A binder for this site on a bacterial YlxR domain-containing protein must satisfy two kinds of chemistry. The N-terminal loop is largely nonpolar, while the neighboring strands carry charged side chains and backbone groups that need partners when water is displaced.

Target sequence: MALPNWYRRCIGCGEGRDKRKMLRIVKNKGQAPELDLQQKKPGRGAYVCPNSQCVMLARKKRGLERSFRCSVDDQIYEKLIQQVSAVENRKS

Starting nanobody: EVQLVESGGGLVQAGGSLRLFCAASGFTDSNYVMAWLRQAPGKRREWVALIGHLGIAHYADSVKDRFTISRDNAKNTVSLQMNSLKPEDTAIYFCARVDDNRIDLWGQGTQVTVSS

Structure prediction before any mutation:
């Protein structure tokens, strides 16, 4: 146990951050990946910075497919884009 | 061959400063997280600092505000500036490469000894 348990790399930019400051996508066997906004759902997690640039980069790089080692419906990326766009518009 | 080589360790009095260097060779890109860890006598090896390829750094609470990790991707080097050193900072310091939240390459280590 040499690394802190909160440290995760963004599937978009590849930079490491505290997982609690990122969006979590959770994958369970036999189920489609889903947004886990409260980070409390059981399952394997993938993380992305909560901004449009990192979400778009994750989509381009197929970051969820690589992390979960399965095909992923583009709908989850669209939900991620909508999630970060709503936040950014509210702050503008 | 892929390897990490540390340098800059030594003996220093409490309150002093040291700068450690880690030279990476054989890397095909800089898209890795790099880390400094340390092992004091009779203790387990503990992380000290982390730095991603975009330069965002994280520190263990025990060294925060005293240590600064930095990297030069063009030269494939990582450094650790250690200020306000205390006897409890005495340890072997290791440079490490992180892939997928695991350390996949270690340096040989460099001794830092802080005398009171």
């Amino acid at each position: 146990m040499a690394l802190p348990n909160w440290y995760r790399r963004c599937i978009g930019c590849g930079e490491g951050r505290d997982k609690r400051k990122m969006l979590r996508i959770v994958k369970n066997k036999g189920q489609a990946p889903e947004l886990d906004l409260q980070q409390k759902k059981p399952g394997r997690g993938a993380y992305v910075c909560p901004n449009s640039q990192c979400v778009m980069l994750a989509r381009k790089k197929r970051g969820l497919e690589r992390s979960f080692r399965c095909s992923v419906d583009d709908q989850i990326y669209e939900k991620l884009i909508q999630q970060v766009s709503a936040v950014e518009n509210r702050k503008s | 061959e892929v390897q990490l080589v540390e340098s800059g360790g030594g003996l220093v009095q409490a309150g002093g400063s040291l700068r450690l260097f880690c030279a990476a060779s054989g890397f095909t890109d800089s898209n890795y997280v790099m880390a400094w860890l340390r092992q004091a006598p009779g203790k387990r090896r503990e992380w000290v600092a982390l730095i991603g390829h975009l330069g965002i750094a994280h520190y263990a609470d025990s060294v925060k505000d005293r240590f600064t990790i930095s990297r030069d991707n063009a030269k494939n080097t990582v450094s650790l500036q250690m200020n306000s050193l205390k006897p409890e900072d005495t340890a072997i310091y290791f440079c490490a490469r992180v892939d997928d939240n695991r350390i996949d390459l270690w340096g040989q280590g460099t001794q830092v000894t802080v005398s009171s």

All structures and binding outcomes here are computed, not measured. Numbering is sequential along each chain, with no antibody scheme, and residues belong to the binder unless assigned to the target. Each step alters the template, the best design so far, which changes only when a variant surpasses it.

Initially, CDR2 lies along target residues Cys13 to Gly16, Trp47 covers target Pro4 and Trp6, and CDR3 meets target Leu3.

The first step is Gly52Ile, and the variant is predicted to bind far less strongly than the template. Gly52 forms a backbone hydrogen bond to target Glu15, whereas the variant cannot be placed reliably. A branched side chain probably crowds this close approach.

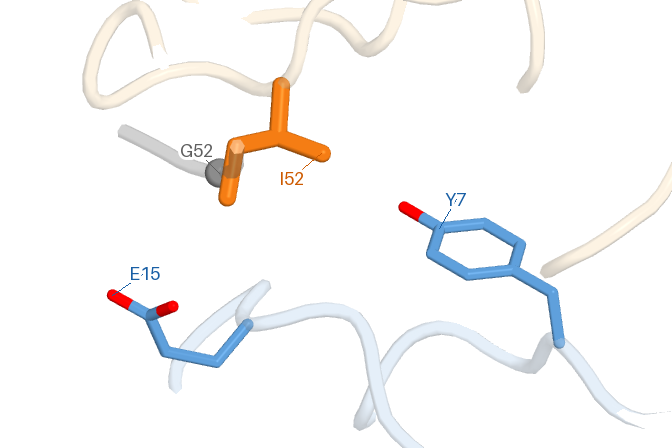
Gly52Ile is shown near target Tyr7 and Glu15, with the old side chain gray, the new one orange and target residues blue. The close-ups each come from a single predicted structure, whose polar contacts are dashed; the text counts only contacts that most of the models share.

For the binder carrying His53Trp, Leu54His, Gly55Lys and Val98Phe, modelled association is disfavored relative to the template. The original residues meet target Cys13, Gly14, Glu15 and Leu3. Added bulk may disturb that fit, but the new arrangement is uncertain and no single change can be blamed.

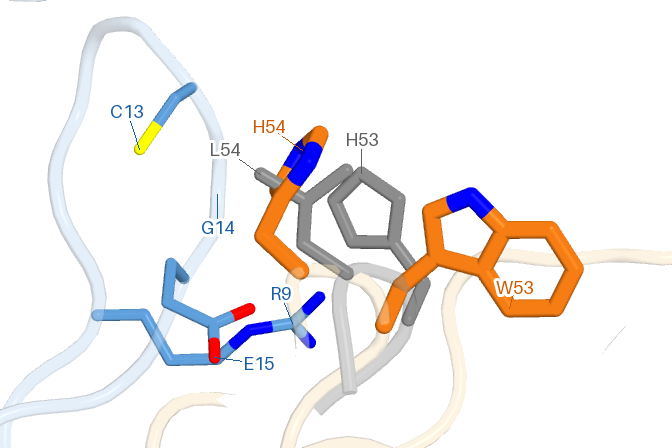
Leu54His and His53Trp are shown with target Arg9, Cys13, Gly14 and Glu15.

With Asn31Lys, predicted binding deteriorates. Asn31 only grazes target Arg9, and the variant has no dependable placement, so the contacts do not explain the loss.

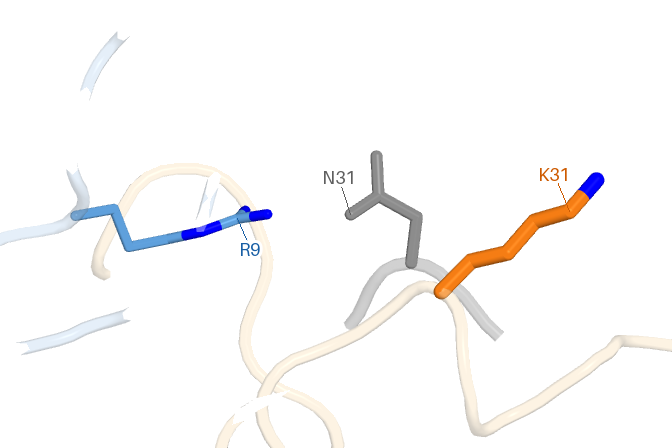
Asn31Lys is shown beside target Arg9.

The Ile56Phe and Arg102Glu variant is expected to bind about as strongly as the template. Phe56 keeps the contact with target Glu15, adds a backbone hydrogen bond to it and reaches target Arg17, while position 102 stays peripheral. Extra contacts need not bring a net gain.

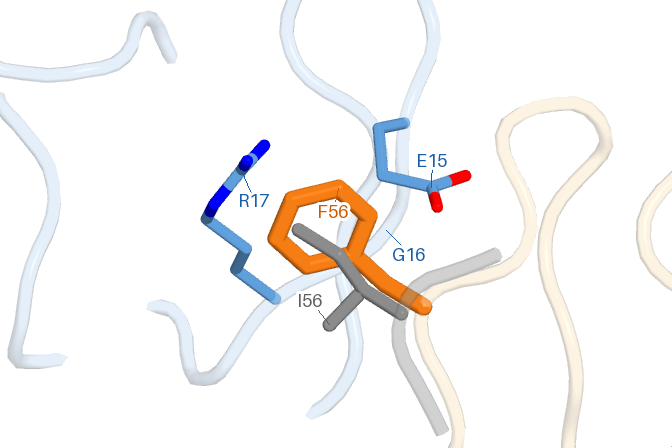
Ile56Phe is shown with target Glu15, Gly16 and Arg17.

With Leu50Thr and Gly55Arg, computed association is strongly disfavored. Leu50 rests against target Pro4 and Tyr7, and the Gly55 backbone bonds to target Glu15. No clear binding geometry remains, perhaps because threonine covers less nonpolar surface or arginine strains the loop.

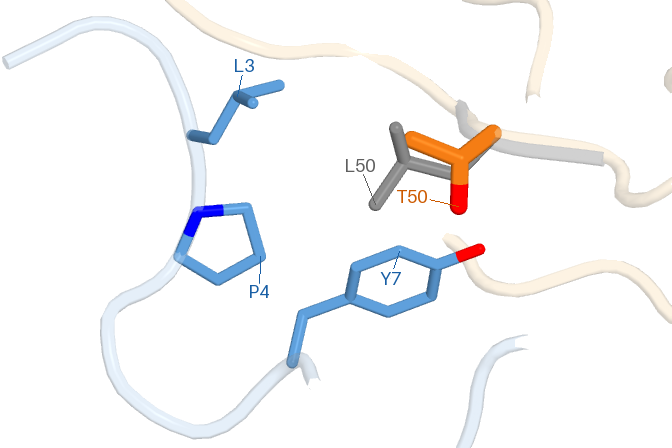
Leu50Thr is shown near target Leu3, Pro4 and Tyr7, with the variant laid onto the earlier design's pose.

Next come Leu54Met, Gly55Glu, Ile56Asn and His58Tyr: predicted binding declines. Positions 54 to 56 originally gather around target Glu15, while His58 touches target Trp6 and Tyr7 and bonds to the backbone of target Gly16. A carboxylate near target Glu15 could be unfavorable, though the complex is too uncertain to tell.

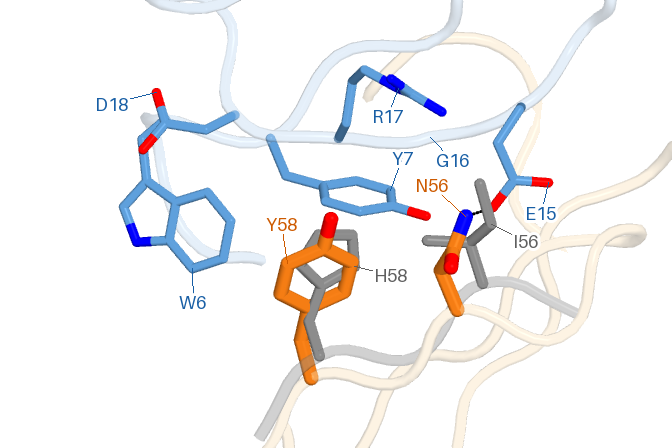
His58Tyr and Ile56Asn are shown with target Trp6, Tyr7 and Glu15 to Asp18.

The Leu50Ala variant is predicted to bind less strongly than the template. Its placement is unresolved, but a methyl group would hardly reach the rings of target Pro4 and Tyr7 as leucine does. This isolated change suggests that nonpolar bulk matters here.

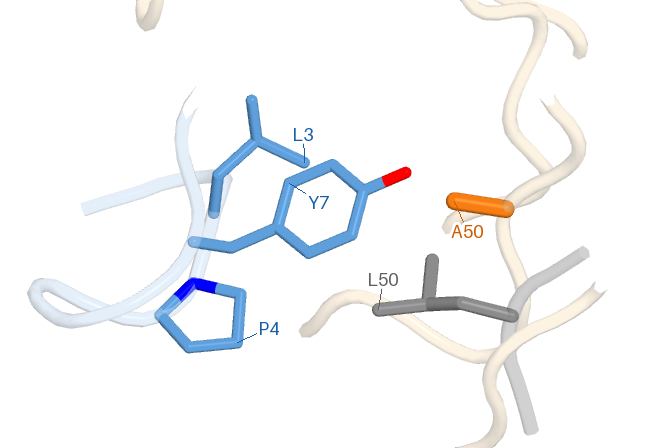
Leu50Ala is shown with target Leu3, Pro4 and Tyr7.

For Asn31Asp with Leu54Ser, modelled association is heavily disfavored. Leu54 lies against target Cys13 and Glu15, whereas Asn31 is marginal. Serine would plausibly leave that patch uncovered, but the changes are not separated and the variant has no settled position.

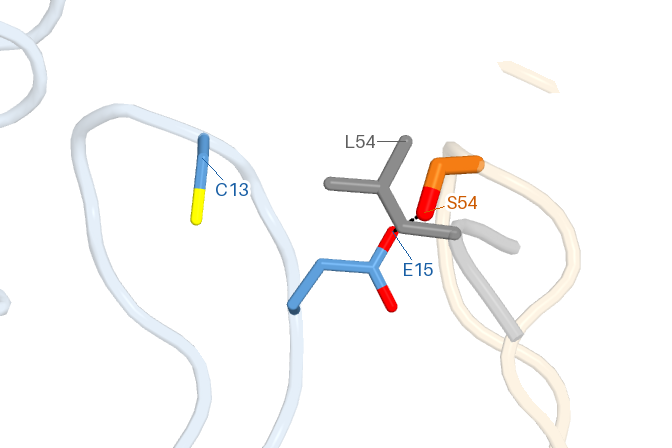
Leu54Ser is shown with target Cys13 and Glu15.

With Thr28Ile, Asn31Leu, Ile56Arg and Arg102Glu, computed binding worsens. Of the replaced residues, only Ile56 has a substantial contact, with target Glu15. Without a trustworthy new complex, the cause remains open.

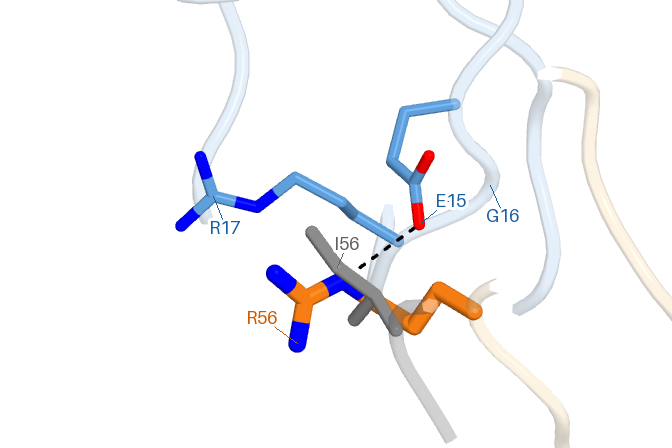
Ile56Arg is shown with target Glu15, Gly16 and Arg17.

The Asn31Gly and Gly52Ala variant is expected to bind far more weakly than the template. Its contacts cannot be assigned. Even a methyl group may be too much where the Gly52 backbone meets target Glu15, although the change at 31 could contribute.

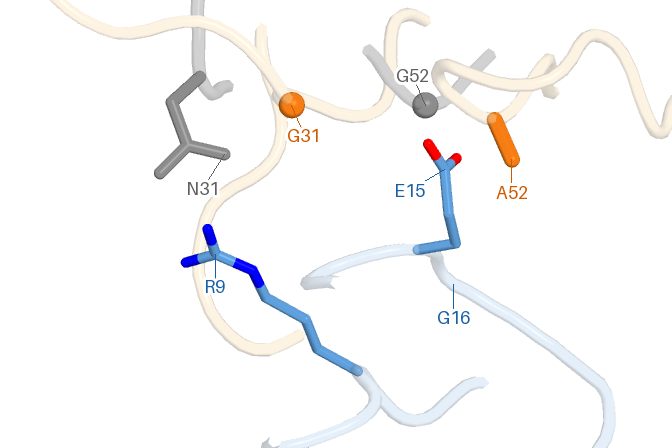
Gly52Ala and Asn31Gly are shown with target Arg9, Glu15 and Gly16.

For the binder carrying Leu54Asp and Val98Leu, predicted association is strongly disfavored. Aspartate would put negative charge where leucine meets target Glu15, and a larger residue at 98 might crowd target Leu3. Both are inferences, since no reliable arrangement emerges.

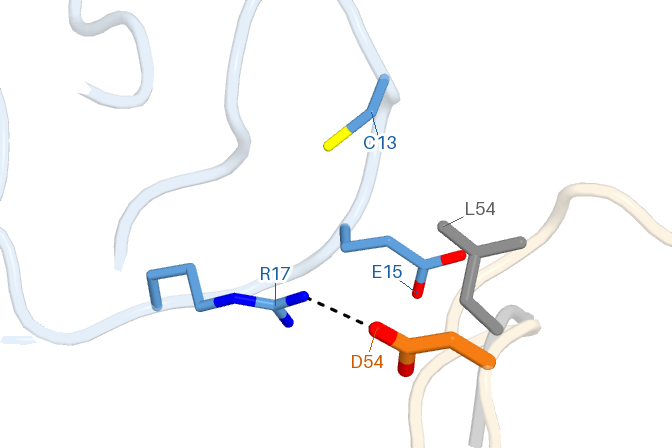
Leu54Asp is shown with target Cys13, Glu15 and Arg17.

The next step combines Gly52Lys, Ile56Val, Asn101Asp and Arg102Lys: modelled binding deteriorates sharply. Gly52 and Ile56 both engage target Glu15, while the CDR3 pair only brushes the target. The new interface is undefined, but the outcome matches the other replacements of Gly52.

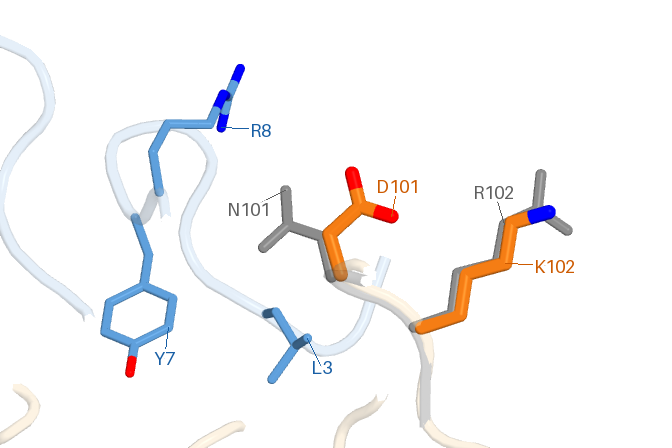
Asn101Asp and Arg102Lys are shown near target Leu3, Tyr7 and Arg8, with the variant laid onto the earlier design's pose.

The His53Pro and Ile103Phe variant is predicted to bind more strongly than the template. Pro53 gives up histidine's hydrogen bond to the backbone of target Cys13 and sits against target Gly14 and Glu15. Phe103 covers target Ala2 as well as Leu3. Elsewhere, Leu50 gains contact with target Leu3, Leu37 leaves target Ala2, and Gly55 loses its bond to target Glu15. Proline may stiffen CDR2, and the aromatic ring may suit the nonpolar N-terminus, but their contributions cannot be separated. Both changes enter the template.

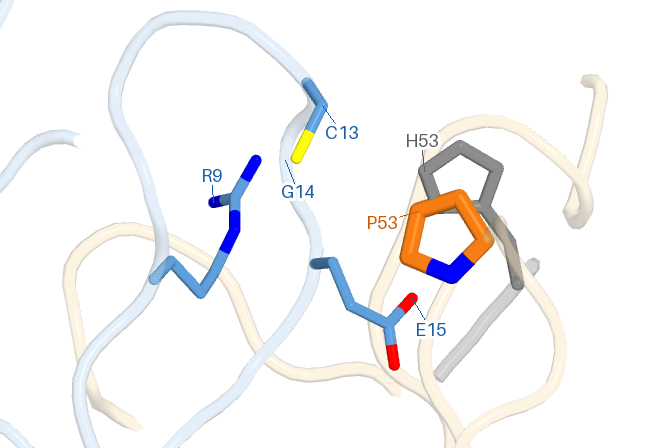
His53Pro is shown with target Arg9, Cys13, Gly14 and Glu15.

With Asn101Leu, computed association is favored over this new template. Asparagine only skims target Leu3, Tyr7 and Arg8, whereas leucine settles against target Leu3, and the bond from Gly55 to target Glu15 returns. Bringing two leucines together probably shields nonpolar surface from water. The change is carried forward.

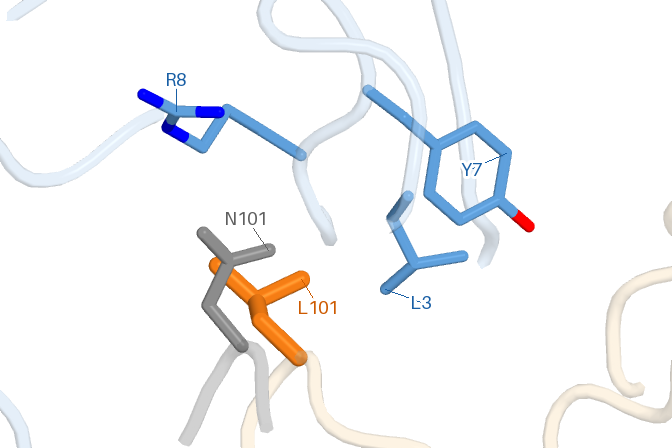
Asn101Leu is shown with target Leu3, Tyr7 and Arg8.

Next is Asp100Gly: predicted binding falls steeply. Asp100 has no persistent target contact, and glycine only brushes target Leu3 and Tyr7, so direct contacts offer no explanation. Aspartate may support a CDR3 shape that the more flexible glycine cannot hold.

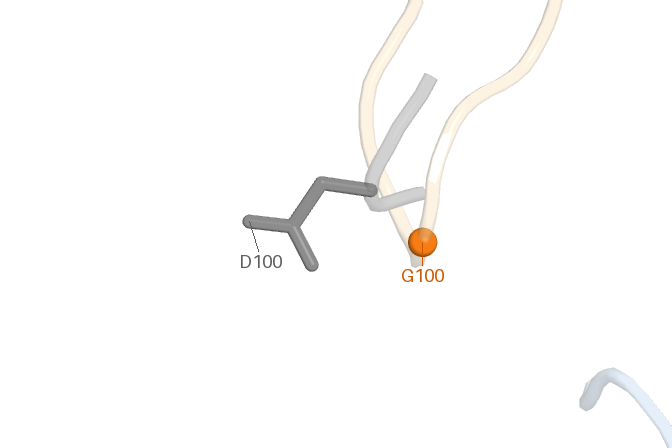
Asp100Gly is shown, with no target residue close enough to draw.

The Arg102Phe variant is expected to bind less strongly than the template. Both side chains make only glancing contact with target Leu3, leaving the loss unexplained. Adding a nonpolar group near this patch is evidently not sufficient.

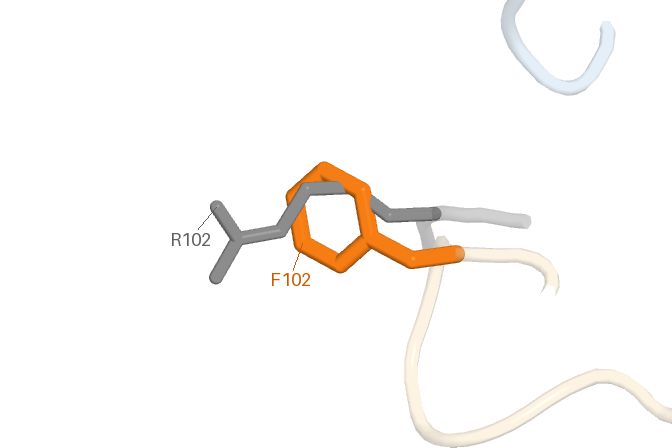
Arg102Phe is shown, with no target residue within drawing range.

For the binder carrying Asn31Arg, Ile56Arg, Asp99Arg and Phe103Val, modelled association is on par with the template. Arg31 gains a backbone hydrogen bond to target Arg9, Arg56 reaches target Arg17 despite their like charges, and position 99 stays out of contact. Val103 retains target Leu3 but loses phenylalanine's contacts with target Met1 and Ala2. Leu50 and Leu101 also leave target Leu3 as Trp47 meets it. Gains and losses may cancel, and the template stands.

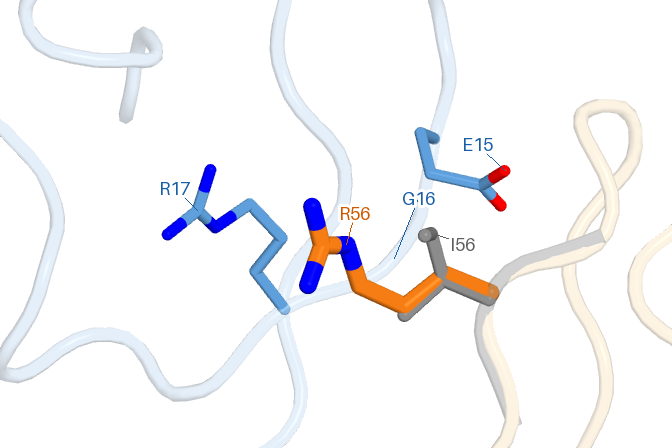
Ile56Arg is shown beside target Glu15, Gly16 and Arg17.

With Asn31Arg, Ile51Leu, Ile56Arg and Val98Ala, predicted binding improves. Arg56 keeps the backbone bond to target Glu15 and again lies against target Arg17, while Arg31 and Leu51 touch the target only lightly. Ala98 still meets target Leu3. Leu101 trades its packing against that residue for a hydrogen bond between their backbones, and Phe103 forms a similar bond with target Met1. The smaller alanine may let the two main chains pair, though no change is isolated. All four join the template.

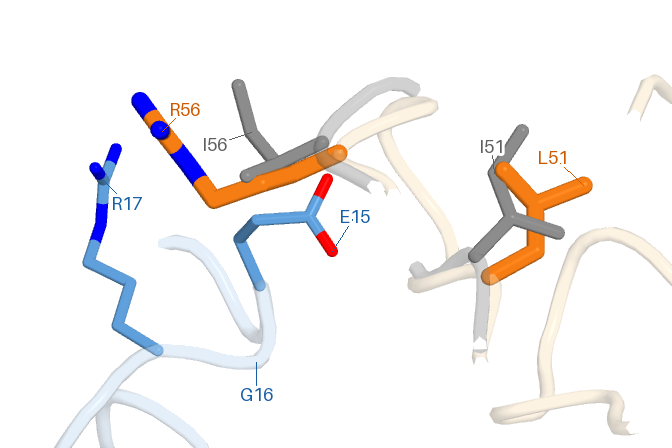
Ile56Arg and Ile51Leu are shown with target Glu15, Gly16 and Arg17.

The Arg102Lys and Phe103Gln variant is predicted to bind far less strongly than the template. Phe103 covers target Met1, Ala2 and Leu3, which Arg102 merely grazes, and neither replacement holds a lasting contact. The main-chain bonds to target Met1 and Leu3 vanish, and Leu37 and Arg45 lose target Met1. Exchanging the ring for a polar amide is the likelier cause, although lysine may contribute.

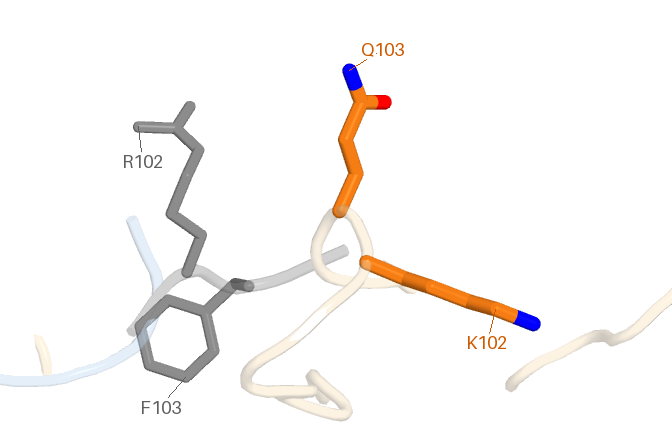
Phe103Gln and Arg102Lys are shown with the old binder laid onto the new pose and no target residue near enough to draw.

The best design therefore carries Asn31Arg, Ile51Leu, His53Pro, Ile56Arg, Val98Ala, Asn101Leu and Ile103Phe. Its interface is modelled with confidence, and it is predicted to bind far better than the starting nanobody.

Final sequence: EVQLVESGGGLVQAGGSLRLFCAASGFTDSRYVMAWLRQAPGKRREWVALLGPLGRAHYADSVKDRFTISRDNAKNTVSLQMNSLKPEDTAIYFCARADDLRFDLWGQGTQVTVSS

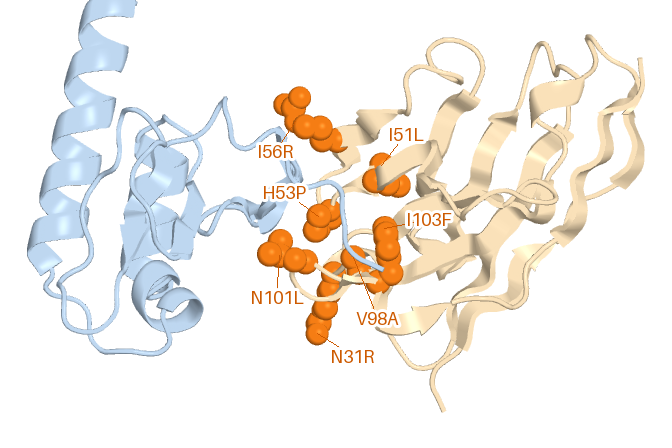
The whole final complex is shown with the target pale blue, the binder pale orange and side chains that differ from the start as orange spheres.

The predictions favor a binder that combines nonpolar cover with backbone hydrogen bonds. At the target's N-terminus, this means Phe103 over target Met1 to Leu3, leucine at 101 and a small nonpolar residue at 98, with framework residues Leu37, Arg45 and Trp106 around target Met1. Val33, Trp47, Leu50 and His58 cover the patch formed by target Pro4, Trp6 and Tyr7, where position 50 appears to need leucine's bulk.

Around target Glu15, the predictions favor glycine at 52 and, on the weaker evidence of combined changes, proline at 53, leucine at 54 and glycine at 55. Position 56 accommodates isoleucine, phenylalanine or arginine. The changes to avoid are a side chain at 52, a shorter one at 50, glycine at 100, phenylalanine at 102 and, probably, polar residues at 54 or 103.